# Reading a nanobody interface with a RIO kinase, mutation by mutation

The target, serine protein kinase RIO from Thermoprotei (possibly a single domain of it): MVKLVEKIRMELNKHEIELLDIYRYNSSKGSGRTYDTFRVAYGGNVFLVKFDKVKEAMSLDEIVKRIVEEVGAK

The starting binder, a nanobody: EVQLQASGGGLVQPGGSLRLSCAASGITLSDYVVSWYRQAPGKQREVVATIWDDGEADYQDSVEGRFTISRDMAKNTVYLQMNSLKPEDTAVYFCNAINDRSGGLEYWGQGTQVTVSS

Predicted complex (target, then binder):
């Protein structure tokens, strides 16, 4: 069984995006919601892709599509 | 040339406080996402706090309520106020800056040692 993080990593690799880290924060805003930020590398640059929820609350396609769009990959 | 200088580490007793500073030259820190990372011996580096370019702050669960990240735009400096320190906070602390909007290069400061011991 392949864990979600490894599925995300494999899909991002198809777009030449390297998954560096996933950070799980609690927002200091009034909601106190927990969310994930993905730290990724593409084209020699590092990007932080902030989501408003944890990775387990999103589909694989949703996560990958957002990251691909954010870093400007094809 | 971009430089980030982290300072303010030291030896404190449990329950003590320290303030770390990350002073920048060559960039305007308010245009960057700035984070404090820490790395304890034998452990992977982890983020503890981030101040976003809009001024919003987020914290790792283990430090929320004890640590406060802030910035002083006049001094081009980001701070980490660490209160109620615990032995598990012992680590080398690093500051990091990324310009998220332009697919930015990542800049790292040198580490500053924080040791919490009785």
């Amino acid at each position: 069984m392949v864990k979600l993080v490894e599925k995300i990593r494999m899909e991002l690799n198809k777009h030449e995006i390297e998954l560096l880290d996933i950070y799980r924060y609690n927002s200091s805003k009034g909601s106190g919601r927990t969310y994930d930020t993905f730290r990724v590398a593409y084209g020699g640059n590092v990007f932080l892709v902030k989501f408003d929820k944890v990775k387990e609350a999103m589909s694989l396609d949703e996560i990958v599509k957002r990251i691909v769009e954010e870093v400007g990959a094809k | 040339e971009v430089q980030l200088q982290a300072s303010g580490g030291g030896l404190v007793q449990p329950g003590g406080s320290l303030r770390l500073s990350c002073a920048a030259s060559g960039i305007t820190l308010s245009d960057y996402v700035v984070s404090w990372y820490r790395q304890a011996p034998g452990k992977q580096r982890e983020v503890v706090a981030t101040i976003w370019d809009d001024g919003e702050a987020d914290y790792q669960d283990s430090v929320e309520g004890r640590f406060t990240i802030s910035r002083d735009m006049a001094k081009n400096t980001v701070y980490l106020q660490m209160n109620s320190l615990k032995p598990e906070d012992t680590a080398v602390y690093f500051c990091n800056a990324i310009n998220d909007r332009s697919g930015g290069l990542e800049y790292w400061g040198q580490g500053t040692q924080v040791t919490v011991s009785s």

The site lies mostly on the target's β-strands. It offers aromatic rings (Tyr23, Tyr25, Tyr35), a hydrophobic stretch (Val46, Phe47, Leu48) and positive charges (Arg39, Lys50), along with Ser28 and Lys29 in a loop and Glu70 on a helix. Numbering runs sequentially along each chain and follows no antibody scheme.

Every structure and binding change here is a computational prediction, not an experimental observation. Each variant is made from the current lead and compared with it.

## A57G

What happens when the binder's Ala57, in CDR2, loses its methyl group? The mutation is predicted to be neutral. Alanine and glycine both just graze the target's Ser28, so little changes locally. Hydrogen bonds to the target's Tyr23 and Asn45 disappear elsewhere without evident cost, and the starting design remains the current lead.

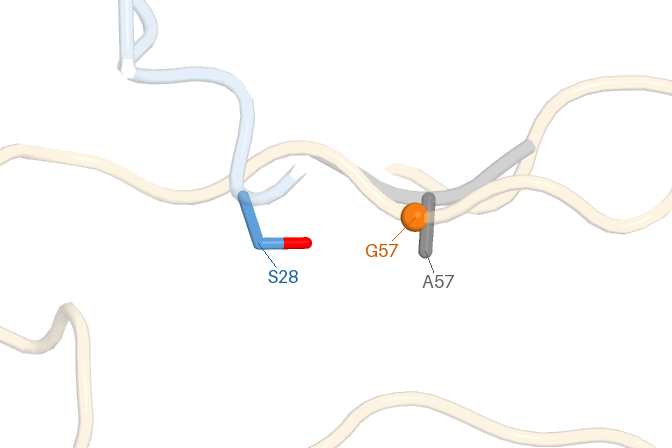
A57G beside the target's Ser28, with the old side chain in gray, the new in orange and the target in blue. The close-ups each come from a single predicted structure, whose polar contacts are dashed; a bond that most other predictions lack is treated as absent in the text.

## Y59F

Does the hydroxyl of Tyr59, also in CDR2, matter? Removing it is predicted to be beneficial, and Y59F is carried forward. Tyrosine makes a backbone hydrogen bond with the target's Asn26, whereas phenylalanine here only brushes that residue and Tyr25. These contacts do not explain the gain.

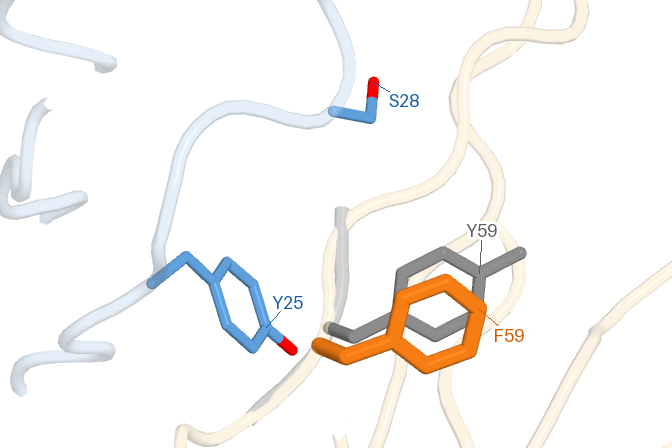
Y59F with the target's Tyr25 and Ser28.

## I98T

How does threonine fare in place of Ile98 in CDR3? It is expected to reduce affinity and is dropped. Isoleucine rests against the target's Val46 and Leu48. A smaller, polar side chain plausibly suits that greasy patch less well, but the variant cannot be placed reliably on the target, so its contacts are unknown.

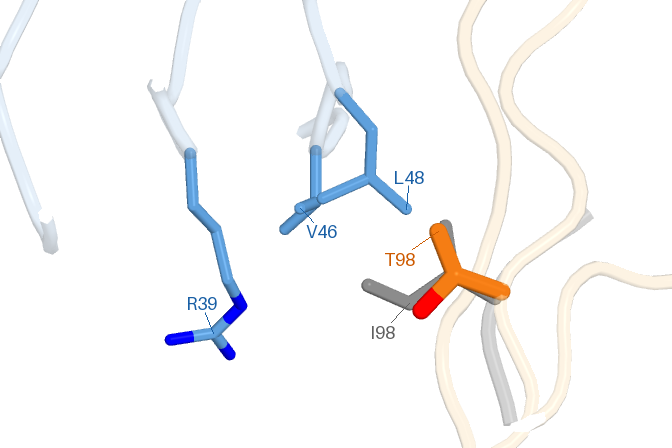
I98T with the target's Arg39, Val46 and Leu48.

## D58G

What if CDR2's Asp58 loses its side chain altogether? This is expected to enhance affinity greatly, and the variant becomes the current lead.

Aspartate looks well employed: it lies against the target's Tyr25 and Tyr35, hydrogen-bonds to Tyr35 and forms a salt bridge with Lys50. Glycine makes only glancing contact, but its neighbours step in. The binder's Trp52 now meets the target's Tyr25 and hydrogen-bonds to Tyr35, and the binder's Glu56 bonds to the target's Ser27. Some contacts with the target's Tyr23, Val46 and Leu48 are lost. A reasonable inference is that the vacated space lets CDR2 settle into a better fit.

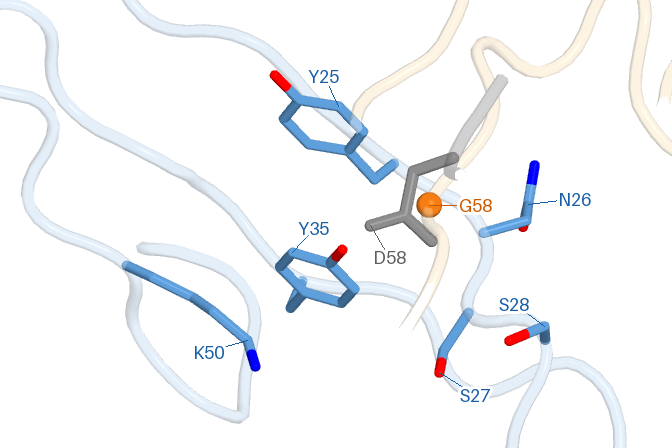
D58G with the target's Tyr25, Ser27, Tyr35 and Lys50.

## I98V and D100N

What follows in CDR3 if Ile98 shortens to valine and Asp100 becomes asparagine? The pair is predicted to be advantageous, and both are kept.

Valine preserves the contact with the target's Leu48. Asp100 has no stable partner in the current lead, while asparagine lies against the target's Phe47 and hydrogen-bonds to Glu70 and the Leu48 backbone. An amide can donate a hydrogen bond to a glutamate that a carboxylate would repel. The contacts lost with D58G also return, though neither mutation can be credited alone.

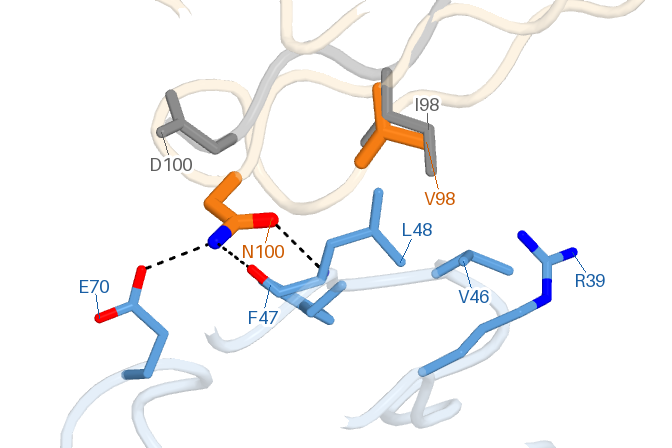
I98V and D100N with the target's Val46, Phe47, Leu48 and Glu70.

## G103M

What does methionine do in place of CDR3's Gly103? It is predicted to be deleterious, so glycine stays. The backbone still bonds to the target's Asn45, but the long side chain finds no new partner, and the binder's Asn100 loses its bond to the target's Glu70. The added bulk may unsettle the loop.

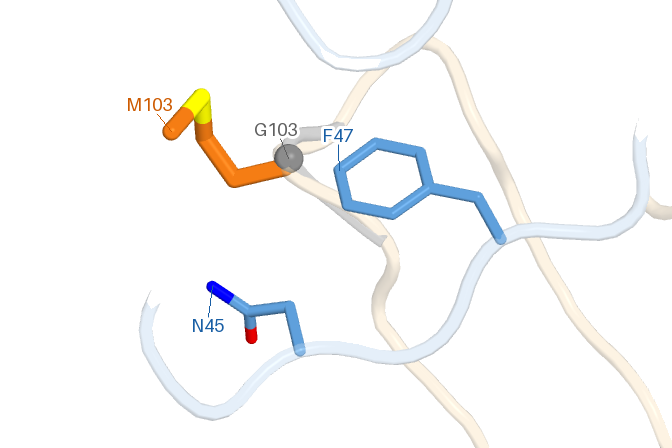
G103M with the target's Asn45 and Phe47.

## G58D, F59Y and N100L

Suppose binder positions 58 and 59 revert while Asn100 becomes leucine: what then? The combination is predicted to be severely damaging and is discarded.

Asp58 recovers its old contacts, but the bonds from the binder's Trp52 and Glu56 to the target's Tyr35 and Ser27 vanish. Leu100 touches the target's Phe47 and Leu48 yet cannot reproduce the amide's hydrogen bonds. Position 59 has its backbone bond to the target's Asn26 with either ring. Positions 58 and 100 are therefore the likelier causes, in unknown proportion.

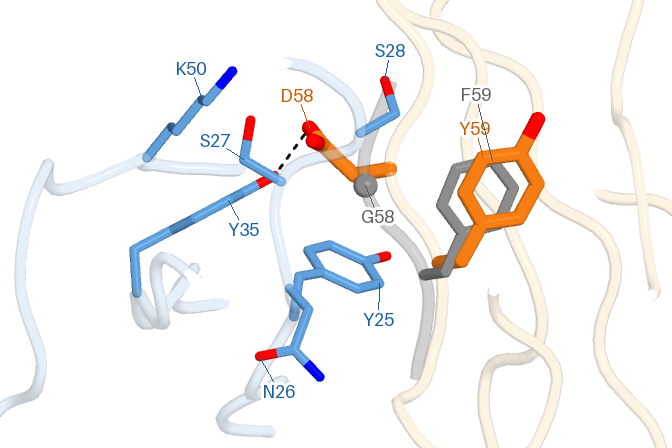
G58D and F59Y with the target's Tyr25, Asn26, Tyr35 and Lys50.

## N100S

Can serine, another polar residue, stand in for the binder's Asn100? The mutation is expected to reduce affinity sharply, and asparagine is retained. Serine holds no lasting contact with the target's Phe47, Leu48 or Glu70, and the binder's Gly103 lets go of the target's Asn45. Polarity alone seems insufficient without the amide's reach and geometry.

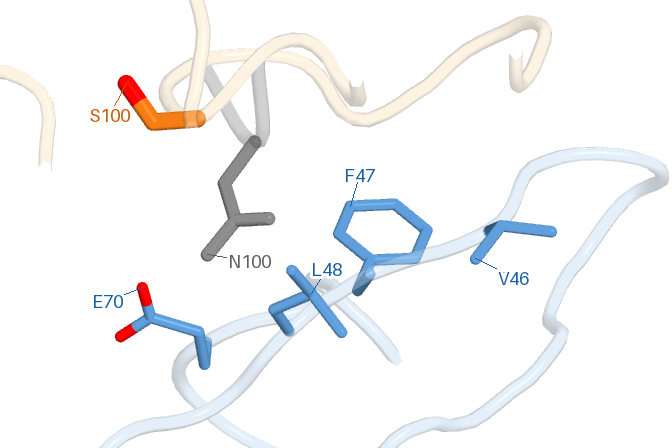
N100S with the target's Phe47, Leu48 and Glu70.

## S35L

What comes of replacing the binder's Ser35, in CDR1, with leucine? The change is predicted to be deleterious and is not kept. Serine hardly reaches the target, whereas leucine nestles against its Tyr23 and Leu48, and new hydrogen bonds form to its Arg39. The contacts do not account for the loss: a busier interface need not be a better one.

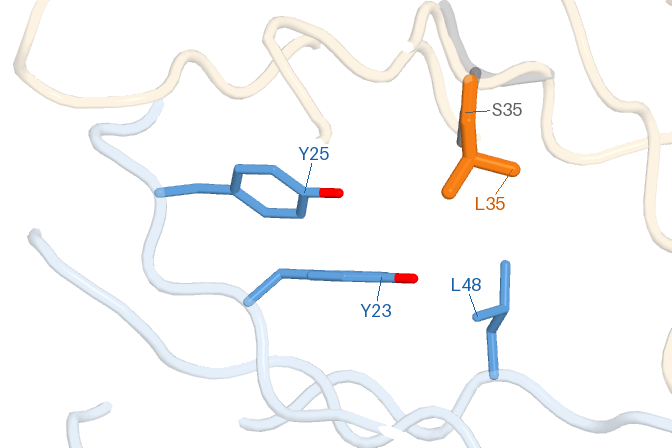
S35L with the target's Tyr23, Tyr25 and Leu48.

## E56P and F59T

How does CDR2 respond to proline at 56 and threonine at 59? Together they are expected to reduce affinity, leaving the current lead in place.

The binder's Glu56 engages the target's Ser27 and Lys29 and pairs with Lys50, while proline merely skims Lys50. Thr59 keeps the backbone bond to the target's Asn26, but bonds to its Tyr35 and Glu70 lapse. Losing an acid beside lysines is a plausible cost, although the missing ring at 59 may contribute.

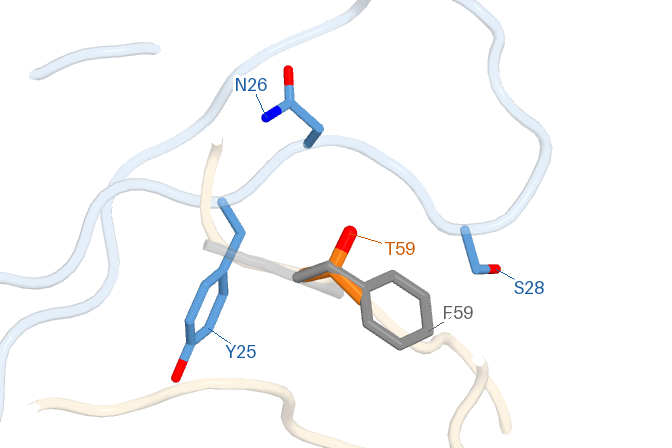
F59T with the target's Tyr25, Asn26 and Ser28.

## F59Y

What if only the hydroxyl at binder position 59 is restored? This is predicted to be neutral, and phenylalanine stays. Both residues make the same backbone bond with the target's Asn26. The earlier advantage of phenylalanine apparently depends on the surrounding sequence, which has since changed.

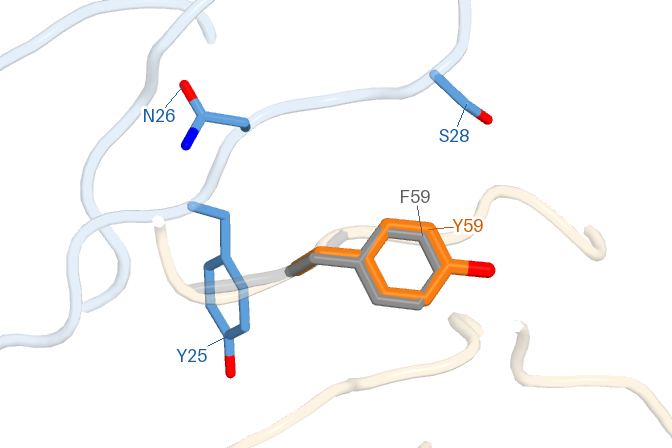
F59Y with the target's Tyr25, Asn26 and Ser28.

## G58A

What does a methyl group do at binder position 58? Alanine is predicted to be strongly deleterious, so glycine remains. The methyl meets the target's Tyr25 and Tyr35, while over in CDR3, Asn100 loses its bond to the target's Glu70. Even a small side chain here may prop the nanobody out of its preferred seat.

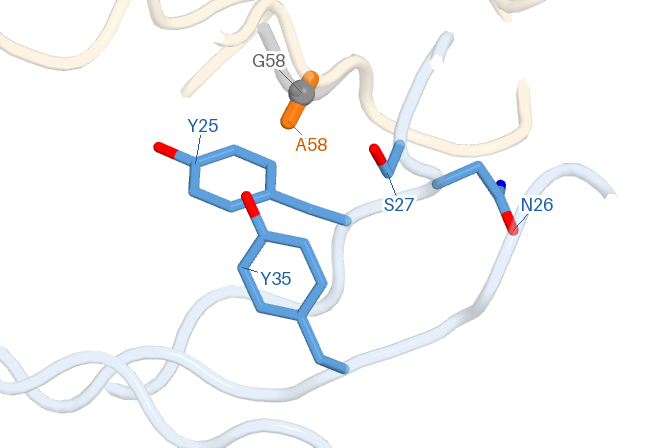
G58A with the target's Tyr25, Asn26, Ser27 and Tyr35.

## T50A, A57V and L105W

What about alanine at 50 and valine at 57 in CDR2, with tryptophan at 105 in CDR3? The trio is predicted to be damaging and is set aside.

Ala50 still touches the target's Tyr25 but lacks threonine's hydrogen bond to it. Ala57 by now has backbone bonding to the target's Ser28, which valine gives up. Trp105 finds no regular contact where leucine grazed the target's Val46. Lost hydrogen bonding may explain the result, but no single mutation is isolated.

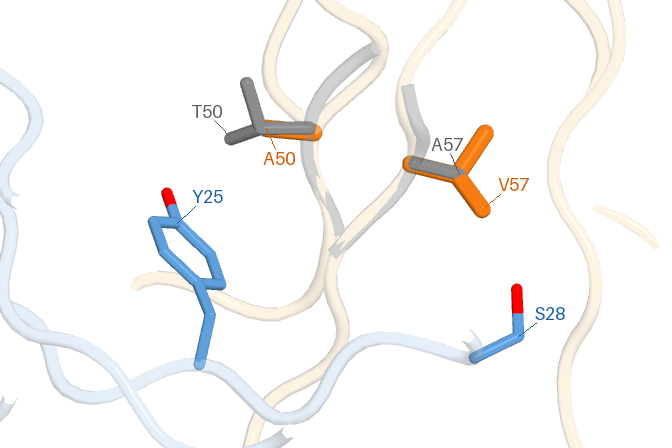
A57V and T50A with the target's Tyr25 and Ser28.

## G104S

How does serine compare with Gly104 in CDR3? It is expected to reduce affinity, and glycine is kept. Glycine pairs backbone to backbone with the target's Val46, whereas serine only brushes Asn45. The binder's Asn100 gains contact with the target's Leu48 but loses Glu70. The loop may need a backbone shape that glycine adopts most easily.

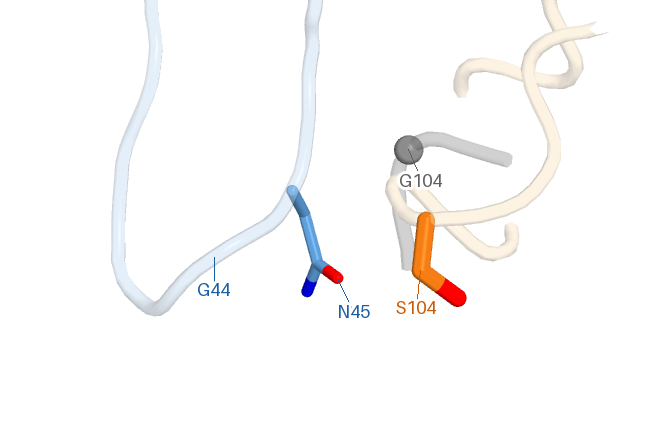
G104S with the target's Gly44 and Asn45, the old binder laid onto the new pose.

## A57T and G58Y

What happens with threonine at 57 and tyrosine at 58 in CDR2? This variant is predicted to be highly damaging and goes no further.

Thr57 adds a hydrogen bond to the target's Ser28, and Tyr58 lies against the target's Tyr25, Tyr35 and Lys50. Meanwhile the binder's Trp52, Glu56 and Asn100 all lose hydrogen bonds. The mutations are not separated here, but the outcome matches aspartate and alanine at 58: a side chain seems to win local contacts at the expense of the wider fit.

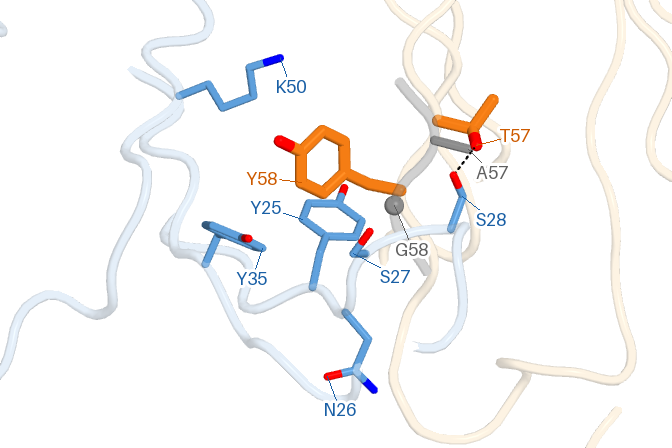
G58Y and A57T with the target's Tyr25, Ser28, Tyr35 and Lys50.

## T50E, G103S and L105H

And glutamate at 50 in CDR2, with serine at 103 and histidine at 105 in CDR3? The set is predicted to be beneficial and becomes the current lead.

Glu50 trades threonine's hydrogen bond to the target's Tyr25 for bonds to Tyr35 and Thr37, while touching both tyrosines. The binder's Trp52 cedes its links to the target's Tyr35 and Thr37, and the binder's Glu56 exchanges its bond with the target's Ser27 for a salt bridge to Lys29. Ser103 keeps the backbone bond to the target's Asn45, and His105 has no settled contact. Glutamate's longer reach is a tempting explanation, but the gain belongs to the set.

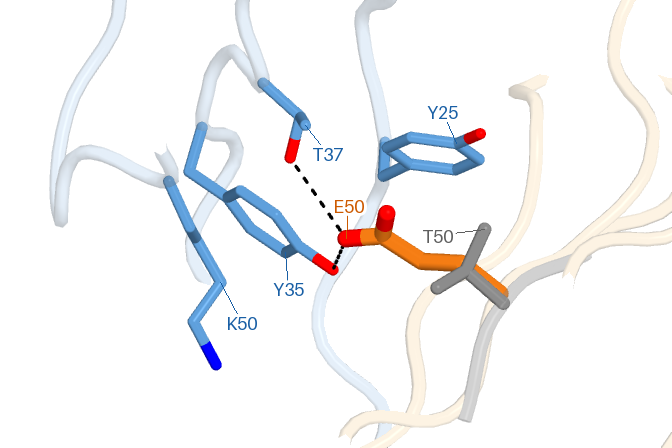
T50E with the target's Tyr25, Tyr35, Thr37 and Lys50.

## The resulting design

That variant is the best overall: EVQLQASGGGLVQPGGSLRLSCAASGITLSDYVVSWYRQAPGKQREVVAEIWDDGEAGFQDSVEGRFTISRDMAKNTVYLQMNSLKPEDTAVYFCNAVNNRSSGHEYWGQGTQVTVSS

It carries T50E, D58G, Y59F, I98V, D100N, G103S and L105H. Together these are expected to enhance affinity greatly over the start, and the interface is modelled with confidence.

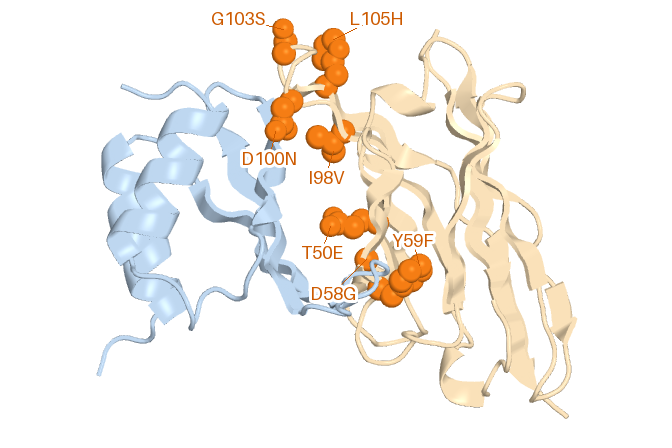
The final complex, with the target in pale blue, the binder in pale orange and the side chains that differ from the start as orange spheres.

## What does this target want from a binder?

In CDR2, the predictions favor glycine at 58, facing the target's Tyr25 and Tyr35, over every side chain tried. Around it, the favored design uses Trp52 for packing, an acidic Glu56 beside the target's lysines, and the backbones of 57 and 59 for hydrogen bonds. Phenylalanine and tyrosine both serve at 59 in the later comparison. Position 50 appears to suit a hydrogen-bonding side chain, though it is changed only in combination.

In CDR3, they favor a branched hydrophobic residue at 98 against the target's Leu48, asparagine at 100 to link the target's Leu48 backbone and Glu70, a small residue at 103, and glycine at 104.

They argue against filling binder position 58, shrinking 100 to serine, making 98 polar, or placing leucine at 35 or methionine at 103. On this surface, room to settle and well-placed hydrogen bonds seem to count for more than added bulk.